The target was the DUF2442 domain-containing protein from Agrobacterium.

Target sequence: MTPRIKNIVTKRPGILKINWTDGGQSTVDLSGWIASGGELLTPLLSTDVWKTATIADYGASVEWDSQNLEIDAYHLYQIVKHQRLAEN

Starting minibinder: GDTPALKEIKRLYAEAMRKLDGQDRYFAQSSYEQFMKDLARLVEAGEEIGIRAAEKFMLKFIRQLLARN

Predicted complex (target, then binder):
Amino acid sequence: MTPRIKNIVTKRPGILKINWTDGGQSTVDLSGWIASGGELLTPLLSTDVWKTATIADYGASVEWDSQNLEIDAYHLYQIVKHQRLAEN
Amino acid sequence: GDTPALKEIKRLYAEAMRKLDGQDRYFAQSSYEQFMKDLARLVEAGEEIGIRAAEKFMLKFIRQLLARN
């Protein structure tokens, strides 16, 4: 079973707290992804934009609809996994 | 066979590698490589909703990068 998102809590720009449908909880730092996206992803650095994040596609994506930006949940899960490995 | 979405993603990726340079090109390339890895895992697991979400993300992303040039 691939991960699906139950709900999210937005923190400071770039930081999401994710509650997964399997009961797991993660804090993901997207600042690296945002930085690598250059001008395309720069709007996500605004608190007003960041806090608009919503779950879409039955928990399979997170969207910032006003900016027509998104990221799929499996990609988010991979970023979380890599960040946990890098911390050890 | 590739889905219609995946065929379009591959077409747009080829266009991106011809037209983009610098940071935009690197970002398109790394995102596509990650997408292809994710897609393989999602297909193996039979996760149709996840597949659609990953394809939607990749299509939107490449189109937005190309539109900026």
């Amino acid at each position: 079973m691939t991960p699906r998102i139950k709900n999210i809590v937005t923190k400071r720009p770039g930081i999401l707290k994710i509650n997964w449908t399997d009961g797991g909880q993660s804090t993901v730092d997207l600042s690296g992804w945002i930085a690598s996206g250059g001008e395309l992803l720069t709007p996500l650095l605004s608190t007003d934009v960041w806090k608009t994040a919503t779950i879409a596609d039955y928990g399979a994506s997170v969207e910032w609809d006003s900016q027509n930006l998104e990221i799929d949940a499996y990609h988010l899960y991979q970023i979380v996994k890599h960040q946990r490995l890098a911390e050890n | 066979g590739d889905t219609p979405a995946l065929k379009e993603i591959k077409r747009l990726y080829a266009e991106a590698m011809r037209k983009l340079d610098g940071q935009d090109r690197y970002f398109a390339q790394s995102s596509y490589e990650q997408f292809m890895k994710d897609l393989a895992r999602l297909v193996e697991a039979g996760e149709e909703i996840g597949i659609r979400a990953a394809e939607k993300f990749m299509l939107k992303f490449i189109r937005q990068l190309l539109a900026r040039n």

Binding was never measured; every structure and outcome described here is a computed prediction.

The first mutant changed the binder's Q to Y at position 23, in helix 2, and F to W at position 57, in helix 3. It ranked worse than the starting design. Y23 kept the glutamine's hydrogen bonds to the backbone of target A35 and S36. W57 gained hydrogen bonding to target E70 but gave up the phenylalanine's packing against W33 and I71, and binder F27 also lost touch with W33. The larger ring may have fitted this patch poorly, although neither mutation was tested alone.

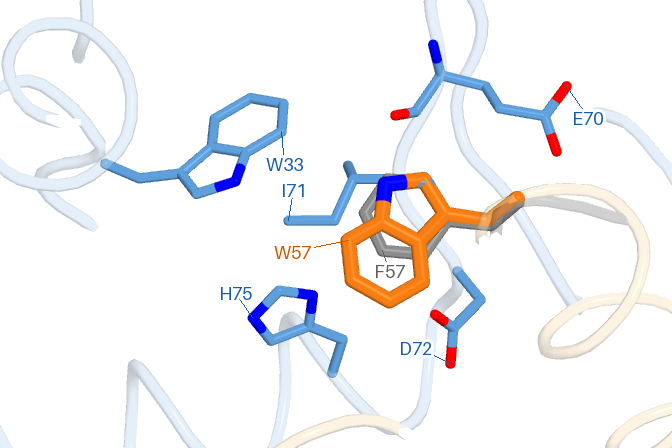
F to W at position 57 near target W33, E70 and H75, with the old side chain gray, the new one orange and target residues blue. Here and below, any dashes link polar atoms that lie close in one sampled model; the text counts only contacts that most of the models share.

Q to F at position 23, together with K to R at position 56 in helix 3, was predicted to impair binding severely. The mutant had no reliable placement on the target. Phenylalanine lacks the hydrogen-bonding amide of Q23, while arginine reshapes the charged group that bridged to target D57, E63 and E70. Either change could have been responsible.

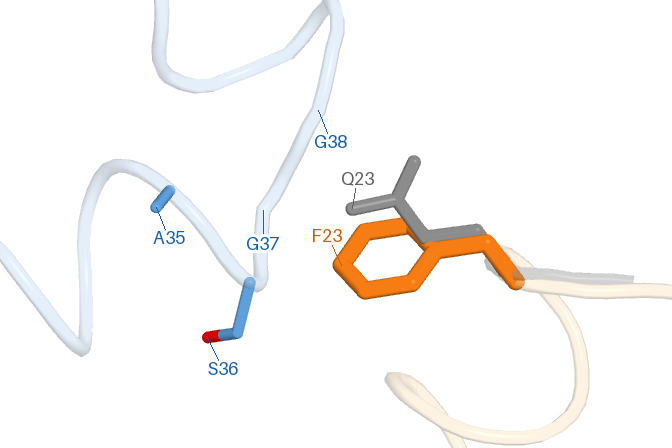
Q to F at position 23, overlaid on the earlier pose beside target A35 and S36.

E to A at position 47, in the loop between helices 2 and 3, ranked far lower than the start. The glutamate had made a hydrogen bond to target T2 and a salt bridge with target R4. A methyl group can do neither, and the predicted complex became uncertain, suggesting that this acid anchored the loop.

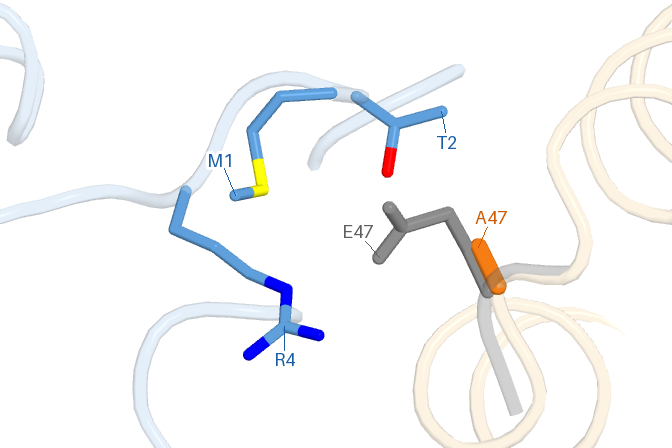
E to A at position 47, overlaid on the earlier pose beside target T2 and R4.

Combining D to S at position 38, in helix 2, with A to F at position 53, in helix 3, gave a mutant far inferior by the score. D38 had rested against target Y74, near the like charge of D72, and A53 against target A60. No dependable arrangement emerged. Serine should have eased the repulsion, so crowding by phenylalanine was a plausible but unproven cause.

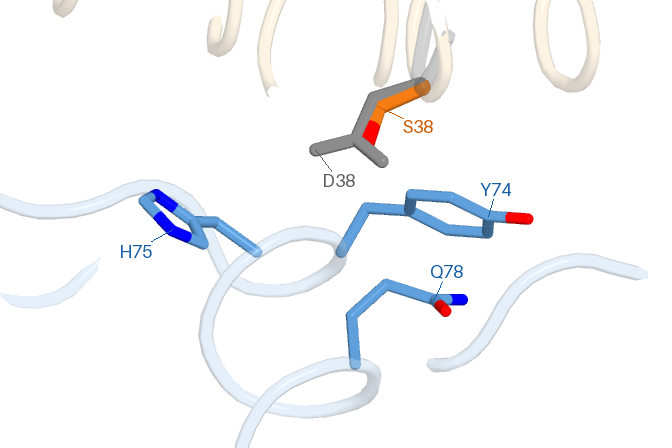
D to S at position 38, superimposed on the earlier pose near target Y74, H75 and Q78.

Two helix 3 mutations, I to V at position 49 and F to R at position 57, were together predicted to weaken binding greatly. How this mutant would sit was unresolved. Valine shortened a side chain that had leaned on target R4, and arginine put a long, charged group where a ring had met target W33, I71 and H75. The nearby acids of the target apparently offered too little compensation.

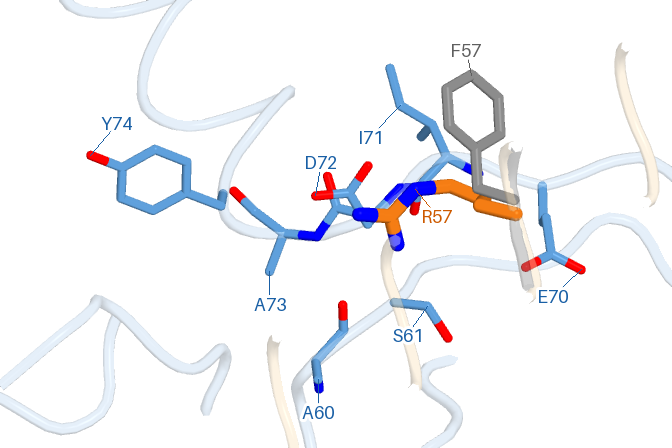
F to R at position 57, overlaid on the earlier pose near target E70, I71 and D72.

With F to M at position 27, in helix 2, and I to L at position 49, the design ranked much worse. It could not be positioned with confidence. F27 had lain against target W33, S36, G37 and L41, a surface that may suit a flat ring better than flexible methionine. The altered branching at position 49 could also have contributed.

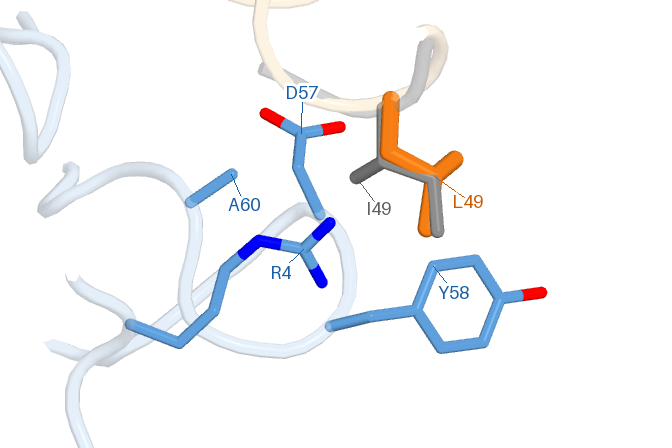
I to L at position 49, superimposed on the earlier pose near target R4 and Y58.

F to I at position 61, in helix 3, was predicted to improve binding greatly, and this mutant became the running best. Phenylalanine had packed against target L40, whereas isoleucine only grazed it. Binder Q23 also lost its hydrogen bond to the backbone of target S36. These contacts did not explain the gain, though a smaller side chain may have let the helix settle more comfortably. All later mutants carried I61.

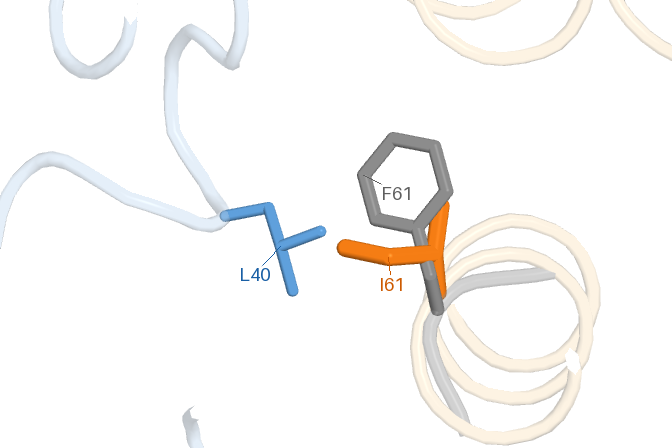
F to I at position 61 beside target L40.

A to K at position 53 and L to V at position 65, both in helix 3, together ranked far lower than the new running best. The binding geometry was uncertain. Lysine may have been too long for the space beside target A60, and valine, which favors helices less than leucine does, may have fallen short of target L40.

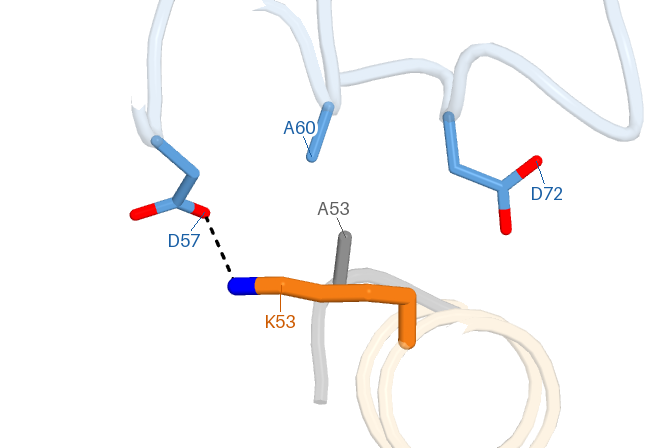
A to K at position 53 near target D57, A60 and D72.

The mutant with Q to T at position 23 and K to H at position 60, in helix 3, was inferior by the score. The shorter T23 lost the hydrogen bond to the backbone of target A35 and merely brushed S36 and G38. H60 still hydrogen-bonded to target N68 but lacked the lysine's salt bridge and packing with E70. Each mutation thus removed a polar contact that probably depended on a long side chain.

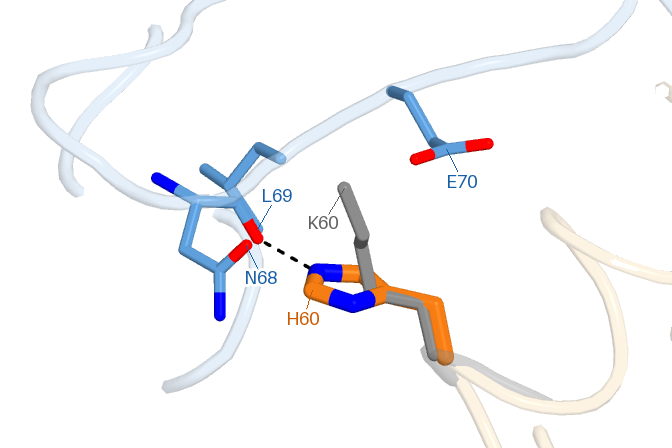
K to H at position 60 beside target N68, L69 and E70.

Pairing Q to A at position 23 with K to L at position 56 was predicted to weaken binding sharply. No trustworthy complex was obtained. Alanine could not replace the amide that reached target A35, and leucine offered no charge to the acidic cluster of target D57, E63 and E70. Both losses may have mattered.

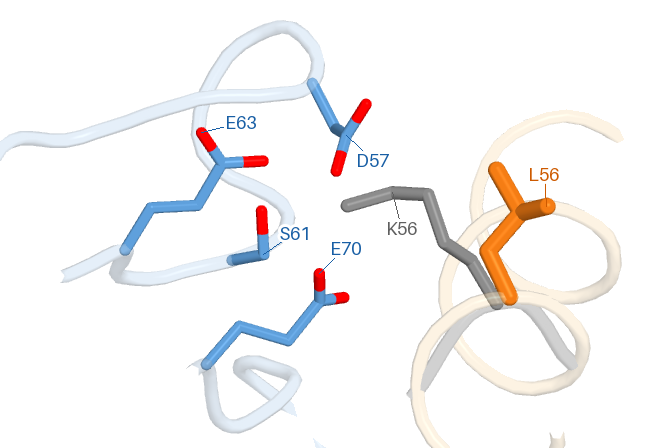
K to L at position 56, overlaid on the earlier pose near target D57, E63 and E70.

On its own, A to D at position 54, in helix 3, ranked far worse. The alanine had made only glancing contact with target D72, and the mutant's placement was unreliable. Adding bulk and negative charge beside that acid probably caused repulsion or crowding. Even a residue that contributes little contact can have little freedom to change.

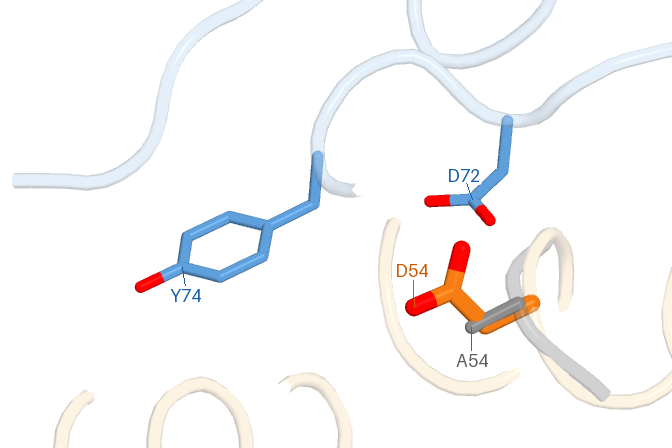
A to D at position 54, superimposed on the earlier pose beside target D72 and Y74.

A to Y at position 53 with K to R at position 56 was far inferior to the running best by the score. Y53 lay against target D57 and A60. R56 kept salt bridges to target D57 and E70 and hydrogen-bonded to S61, but lost E63. Among other shifts, binder R41 gained a hydrogen bond to target Q78, while binder E47 lost its salt bridge to target R4. The larger side chains may have won new contacts at the expense of more useful ones.

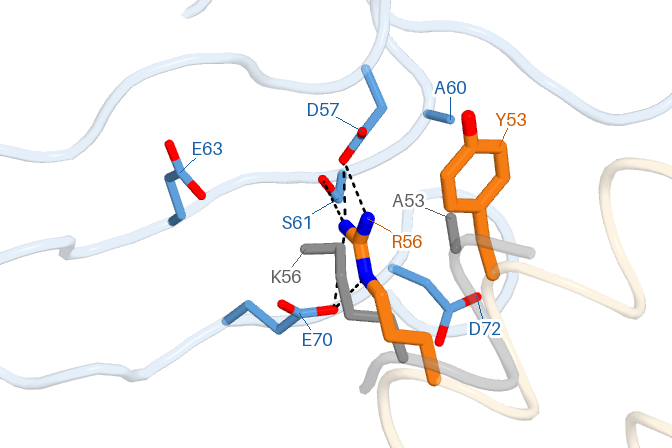
A to Y at position 53 and K to R at position 56 near target D57, A60, S61, E63 and E70.

In helix 2, Q to M at position 34 and R to L at position 41 were together predicted to impair binding. M34 rested on target H75 and the new leucine on target Y74, just as their predecessors had. Greater hydrophobicity brought no new partners, and the contacts left the decline unexplained.

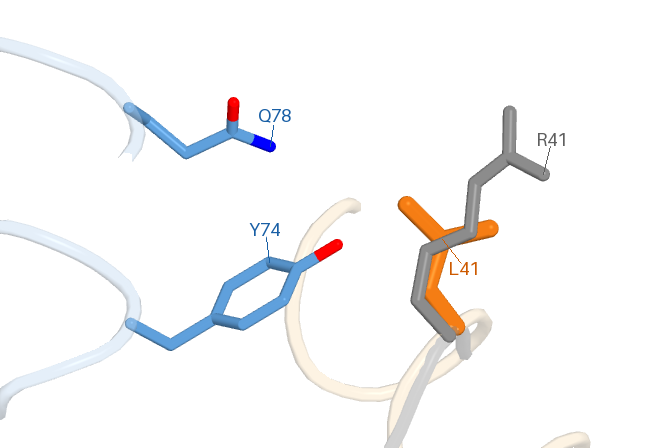
R to L at position 41 beside target Y74 and Q78.

D to K at position 38, combined with I to L at position 49, ranked lower than the running best. K38 turned the repulsion from target D72 into a salt bridge and added a hydrogen bond to H75. However, L49 moved from target R4 to Y58, and the salt bridges from binder E47 to target R4 and from binder K56 to target E63 disappeared. Losses elsewhere may have outweighed a locally attractive charge reversal.

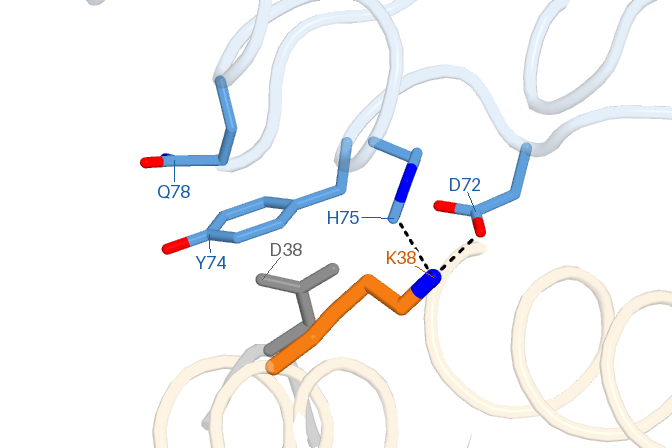
D to K at position 38 near target D72, Y74 and H75.

F to Y at position 27, again with I to L at position 49, left the ranking essentially unchanged, and neither mutation was kept. Y27 hydrogen-bonded to target W33 and covered S36, G37, L40 and L41, while L49 touched both target R4 and Y58. Leucine was therefore tolerable in this setting, which hinted that losing the ring had been the larger problem in the earlier M27 mutant.

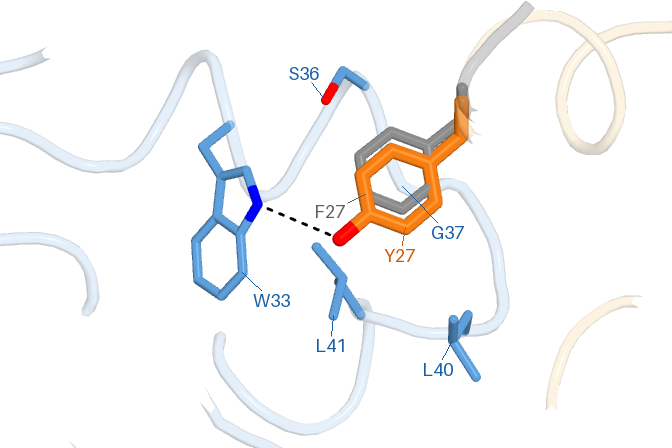
F to Y at position 27 among target W33, S36, G37, L40 and L41.

R to E at position 68, near the end of helix 3, was predicted to impair binding heavily. The arginine had formed a salt bridge with target E39, and the mutant had no well-defined position on the target. Replacing that attraction with a pair of like charges was the likely cause.

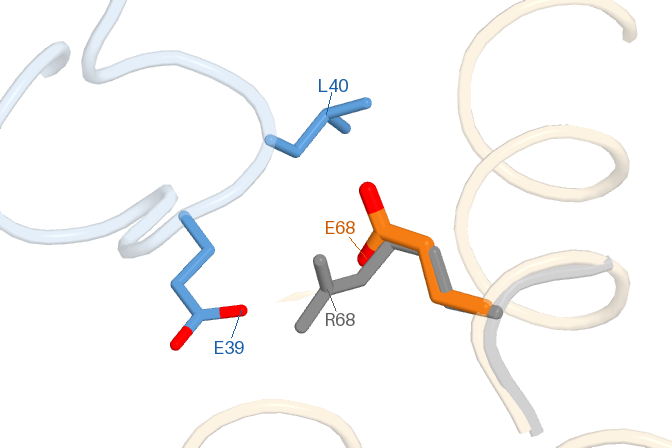
R to E at position 68, overlaid on the earlier pose beside target E39 and L40.

The mutant carrying E to D at position 47 and F to S at position 57 was superior by the score and became the running best. D47 preserved the salt bridge to target R4 and restored a hydrogen bond to T2. S57 gave up the ring's packing against target W33, I71 and H75, but formed hydrogen bonds with E70 and the backbone of D72. Elsewhere, binder Q23 regained its bond to target S36, while binder K56 lost its bridge to target E63 and binder K60 its hydrogen bond to target N68. A small polar residue may suit this target strand, although the gain could not be assigned to either mutation alone.

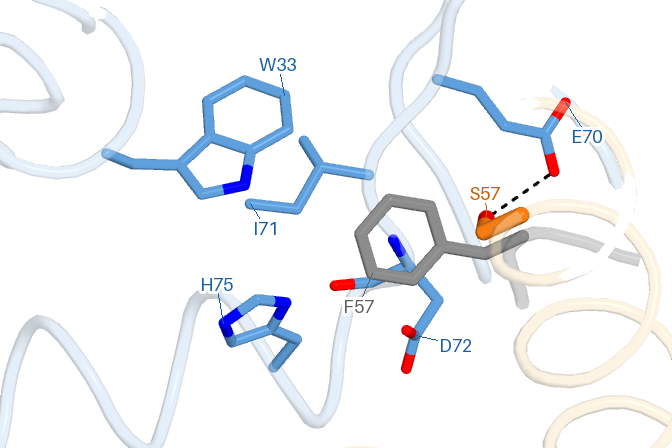
F to S at position 57 near target W33, E70, I71, D72 and H75.

On that background, F to D at position 27 ranked far lower. Of the ring's partners, target W33, S36, G37 and L41, aspartate retained only G37. Binder I61 now packed against target L40, but binder Q23 lost its hydrogen bonds to target A35 and S36. A short, charged side chain probably left this largely nonpolar patch uncovered and loosened the neighboring turn of the helix.

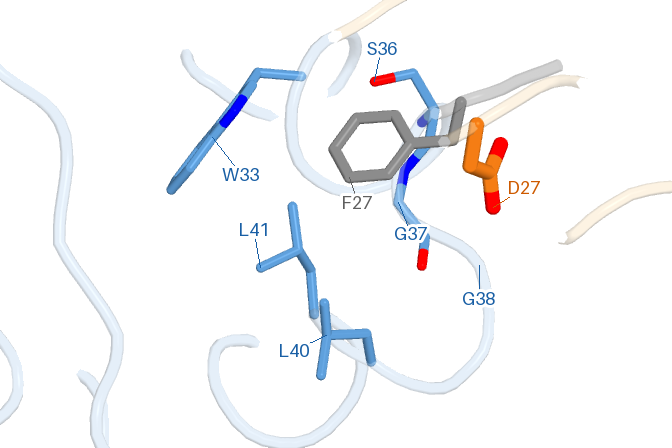
F to D at position 27 near target W33, S36, G37 and L41.

The best design of the series combined E to D at position 47, F to S at position 57 and F to I at position 61, and it ranked far higher than the start, with a confidently predicted interface.

Final sequence: GDTPALKEIKRLYAEAMRKLDGQDRYFAQSSYEQFMKDLARLVEAGDEIGIRAAEKSMLKIIRQLLARN

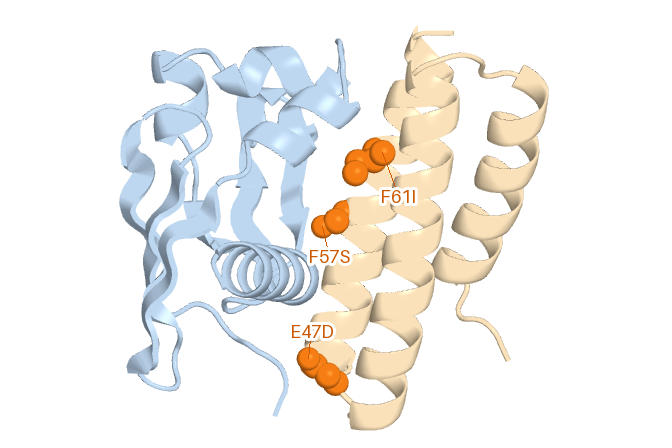
The whole final complex, with the target pale blue, the binder pale orange and side chains that differ from the start as orange spheres.

Against this target, the predictions favored a helix 2 with an aromatic ring at position 27, either F or Y, over the patch around target W33 and L41. Beside it, Q23 bonded to the backbone of target A35 and S36; every mutant that replaced it ranked lower, though each carried a second mutation. Binder D38, R41 and L42 gathered around target Y74, and the loop did best with an acid at position 47 facing target T2 and R4.

Along helix 3, the favored pattern was positive charge opposite the target's acids: K56 toward D57 and E70, K60 toward E70, and R68 toward E39. Isoleucine was clearly preferred to phenylalanine at position 61, with Q64 and L65 covering target L40. Small residues were favored in the middle of the interface, namely alanine at positions 53 and 54 and, in combination with D47, serine at position 57. The predictions argued against acids at binder positions 27, 54 and 68, against removing the acid at 47 and, on the evidence of paired mutations only, against bulky residues at 53, replacements for K56 or K60, and W or R at 57.